# A minibinder meets a Bacillaceae peptidase M48 domain-containing protein

A tryptophan lines a largely hydrophobic pocket in the target, a peptidase M48 domain-containing protein from Bacillaceae. The starting 65-residue minibinder runs a strand past this pocket and lays two helices on another patch, with an acidic loop linking the parts. Structures and outcomes alike come from a prediction model, so every effect on binding is a plausible guess rather than a measurement.

Target sequence: MKDYSGVLHSIVRRLQKQASMNVPIQLTDYFPGERLIGGKYSLETNMITIYMEEVRKQCILLFGSDDHLNDYFTVIVAHELGHAADRSLVLLAKERSSTRCVNKKRQLSIIIEDNAWKFAMKLIPELSHILVTVRNQSMDLYGEREIIQ

Starting binder: NMSIMDQIRKLMERMQQADDPKERQRLFEKILKLIDMLAGGDDDDDDDDENDNPDEVEFRLKKKQ

Predicted structure:
């Protein structure tokens, strides 16, 4: 297992302290699938996993370089802490898994993500410019609804 | 004039703050009705990239193709 820099670990500790949360945050290299996944929150284990090489790929995809990787990492961790702090997540995720309606699944995903982004914005308002860009791009995954102009 | 999503957001905030399980359930049921209004017009979607595991949520971006 790769040992990550002290800067990344200090960011994690700072955010955990700011959020008053003890949720474990594991840093690892790669997501073991085809989807571009920068982070994950597990309701079962109450654990956050960050996939640092996927995070770097996401950062380059969104901003053209990894010059602001530490700020991007901060945004992603704050977002995952938002899931861990979301008292409605269990109910929302269960409803999403149980419905057969594709449109309802998408609306539930939007709401789950919106809750996490609202938390992140409150936690790290100093990075709001990066956070808004990341949120908008991530929400495009769910926003295949008609936007007619 | 408040959008359905804005109404959901306000109910979510109330639900996050509520300690009474009955009130939390009542608020969640209101939220579900509003979600059903947003979801109207059910269509199958062949692009199924969503993680259906109820025990996980992922931060994902689409790959550039």
């Amino acid at each position: 297992m790769k040992d990550y820099s002290g800067v990344l670990h200090s960011i994690v500790r700072r955010l955990q302290k700011q959020a008053s949360m003890n949720v474990p945050i594991q840093l690892t290299d790669y997501f073991p699938g085809e989807r571009l996944i920068g982070g994950k929150y597990s309701l079962e284990t109450n654990m956050i996993t960050i996939y640092m090489e996927e995070v770097r790929k996401q950062c380059i995809l969104l901003f053209g370089s990894d010059d602001h990787l530490n700020d991007y990492f901060t945004v992603i961790v704050a977002h995952e802490l938002g899931h861990a702090a979301d008292r409605s997540l269990v109910l929302l995720a269960k409803e999403r898994s149980s419905t057969r309606c594709v449109n309802k699944k998408r609306q539930l995903s939007i709401i789950i993500e919106d809750n996490a982004w609202k938390f992140a914005m409150k936690l790290i308002p100093e990075l709001s410019h990066i956070l808004v860009t990341v949120r908008n791009q991530s929400m495009d995954l769910y926003g295949e609804r008609e936007i007619i102009q | 004039n408040m959008s359905i999503m804005d109404q959901i957001r306000k109910l979510m905030e109330r639900m996050q703050q509520a300690d009474d399980p009955k009130e939390r359930q009542r608020l969640f049921e209101k939220i579900l009705k509003l979600i059903d209004m947003l979801a109207g017009g059910d269509d199958d979607d062949d692009d199924d990239d969503e993680n259906d595991n109820p025990d996980e949520v992922e931060f994902r971006l689409k790959k550039k193709q």

Each step makes substitutions in the running best binder, initially this one, and is judged against it.

## The target's arginines and the strand's edge

Q: What do R24M and R60Q do in step 1?

A: The modelled interface improves, and both substitutions are carried forward. Binder R24, in the second helix, lies close to target R87, and binder R60, in the strand, lies close to target R35. M24 still rests against R87, while Q60 keeps the old packing and hydrogen bonds to R35. Relief of like-charge repulsion plausibly outweighs the salt bridges lost elsewhere, though neither substitution can be credited alone.

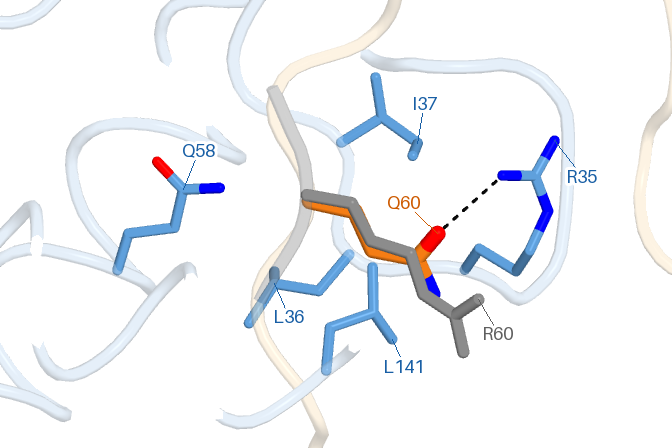
R60Q is shown with the old side chain in gray, the new one in orange, and target residues including R35, I37 and L141 in blue. Only one of the repeated predictions is pictured each time, with dashes for its possible hydrogen bonds; some don't hold up in repeat predictions, and the text doesn't count them.

Q: How do D46I and E56L fare in step 2?

A: They are predicted to be tolerated, but are not kept. In the binder's loop, D46 only grazes target R100 and V102, and isoleucine finds no lasting partner. In the strand, L56 still lies against target K40 and S42 but loses the salt bridge to K40, which therefore seems dispensable.

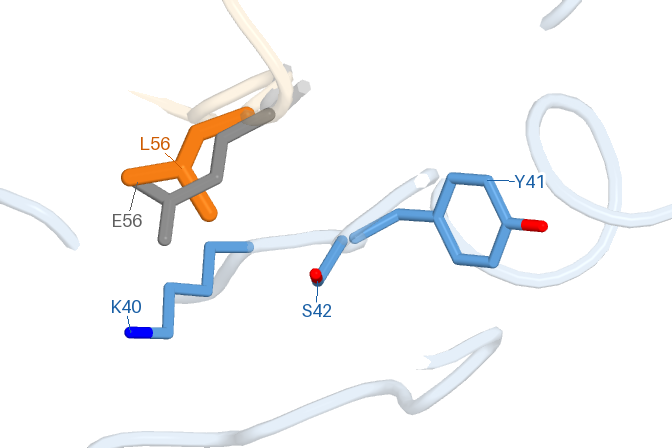
E56L appears beside target K40, Y41 and S42.

## The helices and the acidic loop

Q: What follows from M15P and A39I in step 3?

A: The modelled interface deteriorates sharply, and the pair is dropped. Binder M15, in the first helix, rests on target S88, which proline hardly reaches, and binder Q16 loses its hydrogen bond to that serine. In the second helix, I39 contacts target N103 and K104 as alanine does. Proline lacks a backbone NH and may disturb its helix, but the bulkier isoleucine could also contribute.

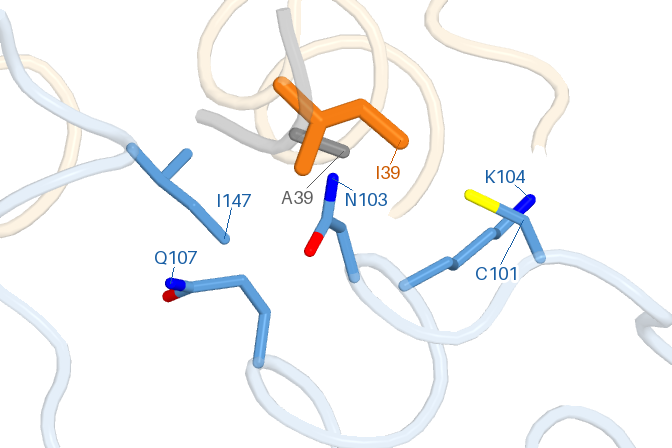
A39I is drawn near target N103, K104 and Q107.

Q: What is the effect of D45Q and D47E in step 4?

A: Predicted binding is about the same, so the running best stands. Both binder aspartates merely brush target R100. Q45 does likewise and E47 has no persistent contact, suggesting that this stretch of loop contributes little.

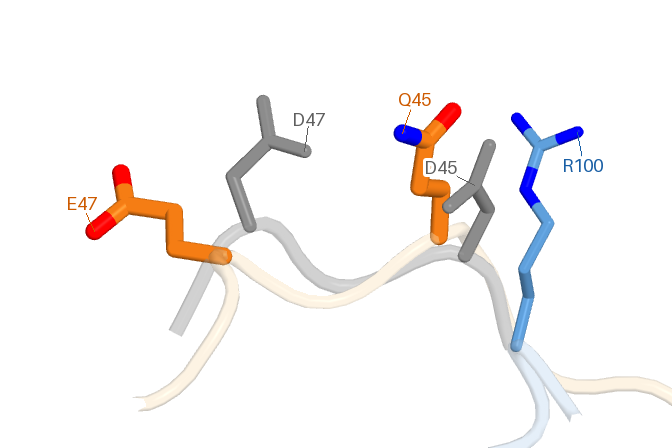
D45Q and D47E are shown with target R100.

## The strand and its surroundings

Q: Where do V57Y and K62L lead in step 5?

A: The design performs comparably in silico and is set aside. Binder Y57 preserves the backbone pairing with target Y41 and the contacts with H83 and L89, while trading packing on Y41 for L43 and I112. In the binder's tail, L62 leans on target L141 just as lysine does.

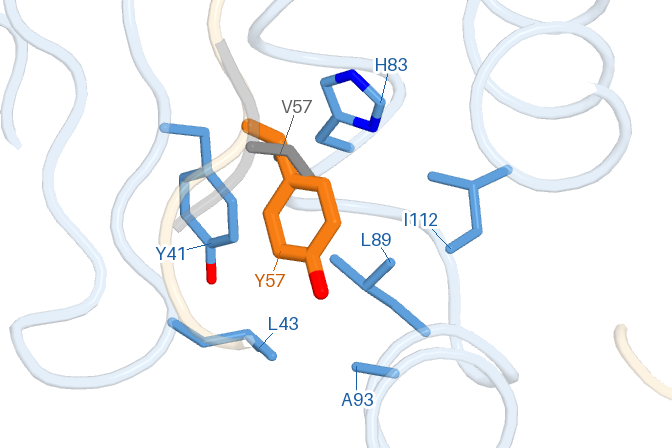
V57Y sits among target Y41, L43, H83, L89 and I112.

Q: What happens with A18V and E56K in step 6?

A: By the model, binding is about as likely as before, and neither is adopted. Binder residue 18, just past the first helix, hydrogen bonds to target R87 through its backbone, which valine also supplies. Binder K56 gives up the salt bridge with target K40 but stays against it. A restored salt bridge between binder D19 and target R87 may offset any cost.

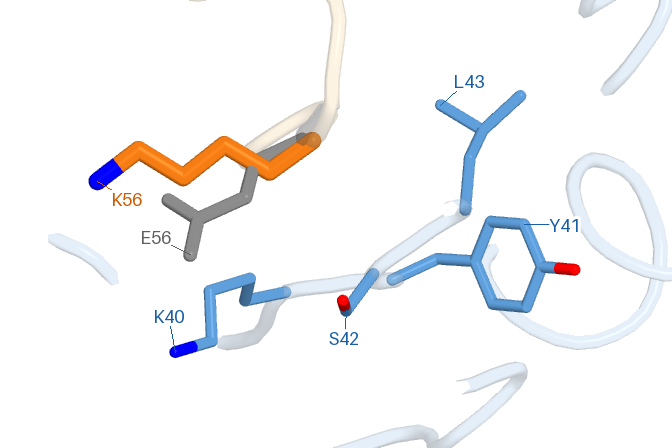
E56K is pictured with target K40, Y41, S42 and L43.

Q: How does the design respond to F59Y and K63Y in step 7?

A: The modelled interface holds level, leaving the running best in place. Binder F59 fills the pocket formed by target Q58, I76, H79, W117, V134 and S138. Tyrosine keeps that packing and hydrogen bonds to target Y72, though a backbone bond to Q58 disappears. In the tail, Y63 exchanges a hydrogen bond to the backbone of target E34 for contact with target L61. These gains and losses may cancel.

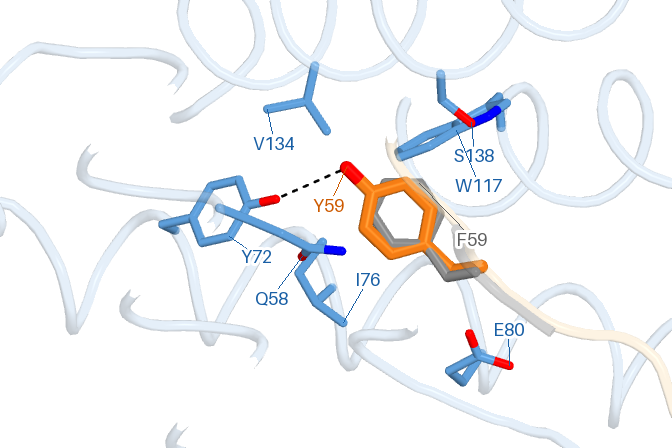
F59Y is surrounded by target Q58, Y72, I76, W117 and V134.

Q: What comes of Q16N and E56F in step 8?

A: The pair is predicted to be neutral and is not retained. In the binder's first helix, the shorter N16 loses glutamine's hydrogen bonds to target D86 and S88 but keeps those to R87. Binder F56 lies on target K40 without a salt bridge. New contacts nearby, including backbone pairing of binder D55 with target E44, may compensate.

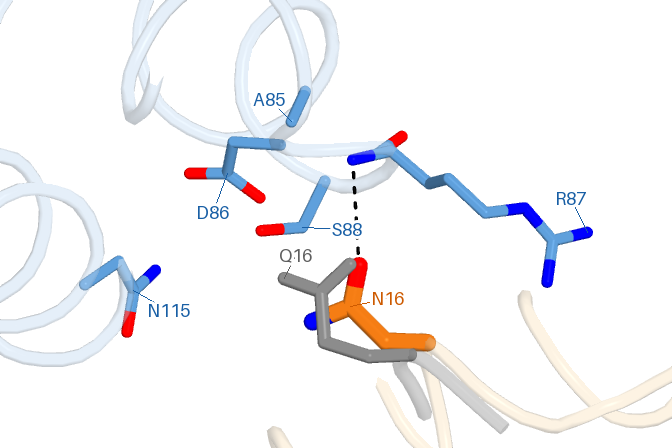
Q16N is seen next to target D86, R87 and S88.

Q: What do D52V and E56G change in step 9?

A: Predicted binding hardly moves, and the running best stays. In the loop, binder V52 forfeits aspartate's salt bridges to target R96 and K105, while G56 loses the one to target K40. Exposed charge pairs often earn little because water competes for them, which may be the case here.

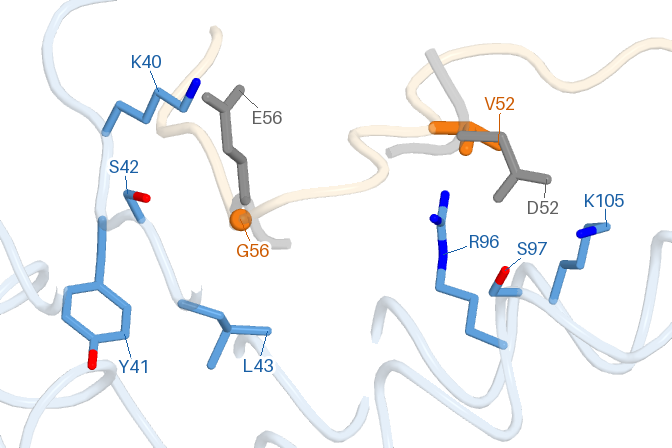
E56G and D52V are displayed with target K40, S42, R96 and K105.

## The helical face and the loops

Q: How do M15F and D55K play out in step 10?

A: This design outperforms the running best in silico and replaces it. Whereas binder M15 touches only target S88, F15 spreads across R87, S88 and L91. Just before the strand, binder K55 maintains the backbone pairing with target L43 and removes a negative charge from beside target E44. Broader packing and reduced repulsion are both plausible causes, and this step cannot separate them.

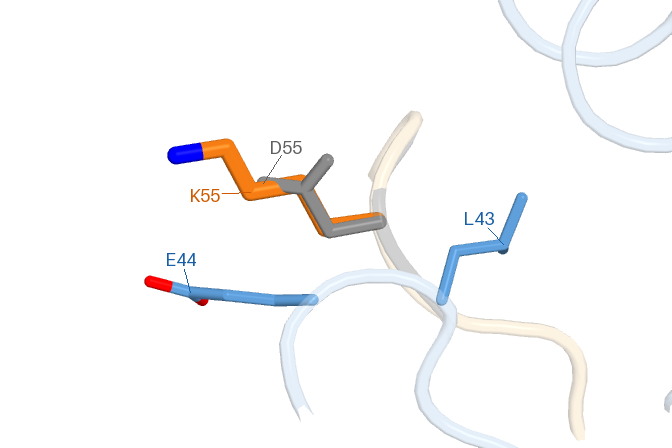
D55K is shown alongside target L43 and E44.

Q: What results from I35V and D44G in step 11?

A: Both are predicted to be tolerated, and neither goes forward. In the second helix, binder I35 contacts target L108 and I111, while the smaller valine contacts K104 and L108. In the loop, binder D44 has no stable partner, and glycine only skims target R100, C101 and V102.

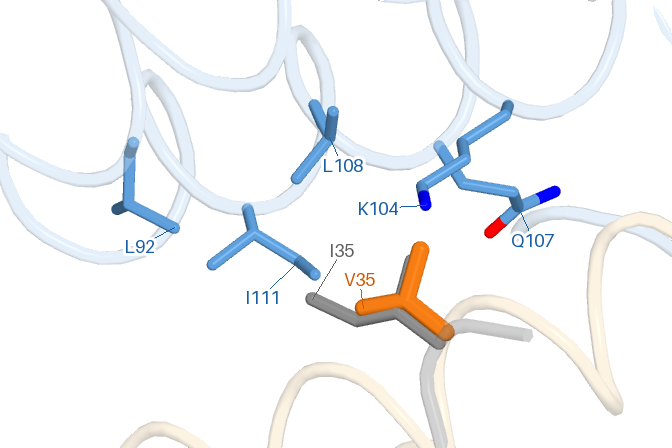
I35V appears with target K104, L108 and I111.

Q: What about E13D and D48E in step 12?

A: The design is predicted to bind about equally well, so nothing is adopted. Binder E13, in the first helix, forms salt bridges with target K118 and K122, and the shorter aspartate retains the one to K118. Binder loop residue 48 makes no lasting contact in either form.

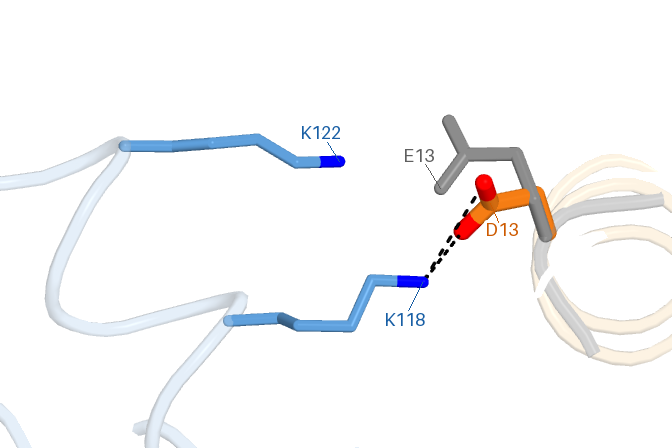
E13D is drawn with target K118 and K122.

Q: How does I35V fare alongside D47L in step 13?

A: The result is a tie in silico, and the running best remains. Binder V35 again loses target I111 and picks up K104, while L47 in the loop rests on target V102 as aspartate does. Position 35 appears to accept a slightly smaller hydrophobic side chain.

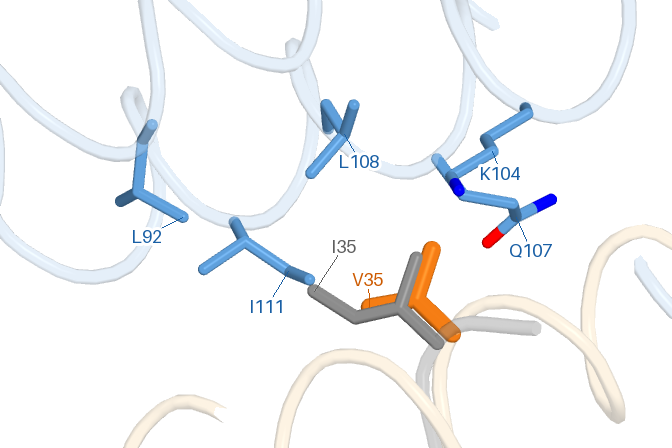
I35V is viewed amid target L92, K104, Q107, L108 and I111.

Q: What do M12Q and D44G bring in step 14?

A: The modelled interface neither improves nor deteriorates appreciably, and the pair is left behind. Binder M12, in the first helix, lies against target S88 and N115, and glutamine hydrogen bonds to both. Those bonds may only repay the cost of taking an amide out of water. Binder G44 makes just fleeting contact with target R100 and V102.

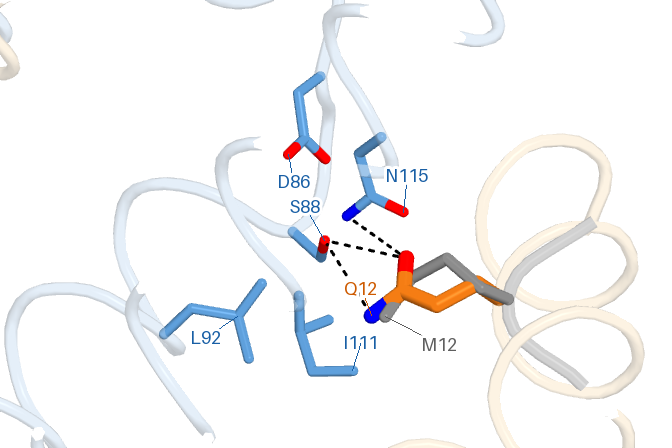
M12Q is pictured near target S88, L92, I111 and N115.

## The pocket and its flanks

Q: Where do K55N and K62D leave the design in step 15?

A: It is about as likely to bind, by the model, and the running best is unchanged. Binder N55 keeps the backbone pairing with target L43 but no longer rests on E44. Binder D62 stays against target L141 while losing a hydrogen bond to the backbone of D140. A positive charge thus seems unnecessary at either position.

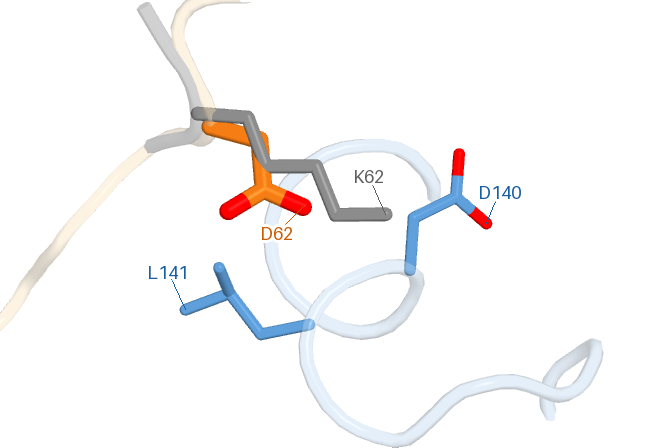
K62D is shown beside target D140 and L141.

Q: What is the outcome of F15S and F59D in step 16?

A: The pair is predicted to be severely damaging and is discarded. The model cannot place this binder reliably, so its new contacts are unknown. Serine removes the ring that covers target R87, S88 and L91, and aspartate would put a charge in the largely hydrophobic pocket by target W117. Either loss could account for the result.

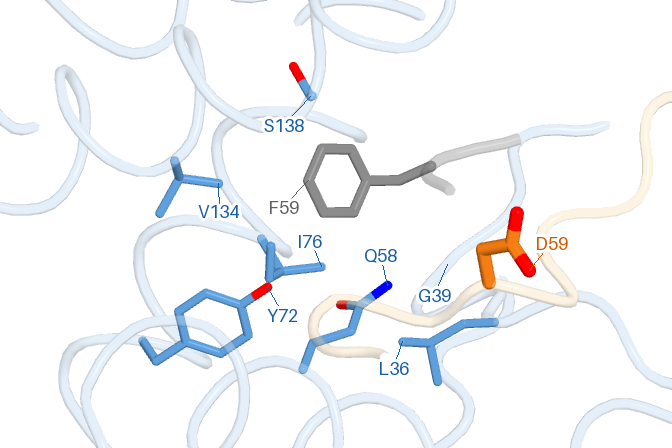
F59D is laid onto the earlier design's pose, among target Q58, Y72, I76, V134 and S138.

Q: How do E58D and Q60M perform in step 17?

A: They match the running best in silico and are not taken up. In the binder's strand, D58 preserves the salt bridge to target R35 and the contact with I37. M60 lies against target R35, I37 and L141 without glutamine's hydrogen bond, which suggests that this bond is not essential.

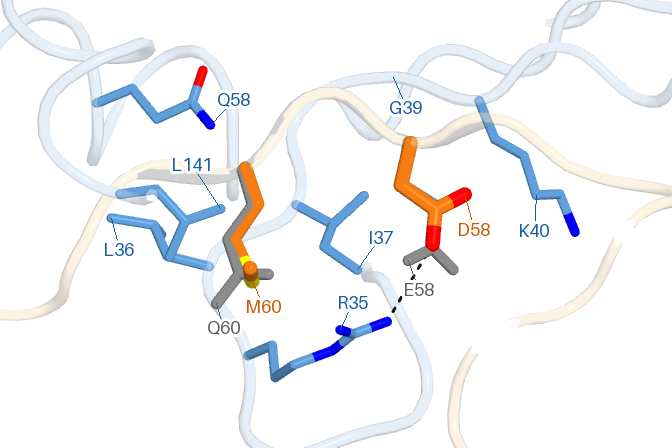
Q60M and E58D appear with target R35, I37 and L141.

## The whole interface

The overall best design comes from step 10 and carries M15F, R24M, D55K and R60Q. It is predicted to bind better than the starting design, and its interface is modelled with confidence.

Final binder: NMSIMDQIRKLMERFQQADDPKEMQRLFEKILKLIDMLAGGDDDDDDDDENDNPKEVEFQLKKKQ

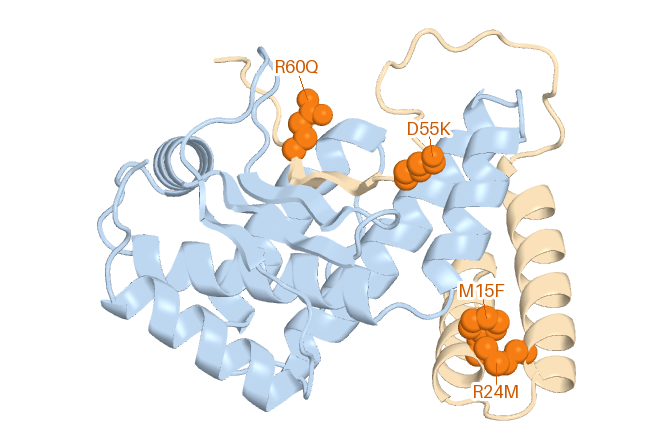
The final complex shows the target in pale blue and the binder in pale orange, with side chains that differ from the start as orange spheres.

The predictions favor a binder whose strand and flanking residues pair with the target backbone at L36, G38, G39, Y41 and L43, and which places an aromatic ring, phenylalanine or tyrosine, at position 59 in the pocket by target W117. On the helical face, they favor a large hydrophobic side chain at binder position 15, with F28 and an isoleucine or valine at 35 covering the target's leucines.

Uncharged side chains appear to suit binder positions 24 and 60, which face target arginines, and lysine or asparagine suits position 55 beside target E44. These preferences are inferred from paired substitutions. Binder position 56 accepts very different side chains, and the changes tried at loop positions 44 to 52 make little predicted difference.

The predictions argue against placing like charges face to face, combining proline at binder position 15 with extra bulk at 39, and replacing the rings at 15 and 59 with small polar or charged side chains.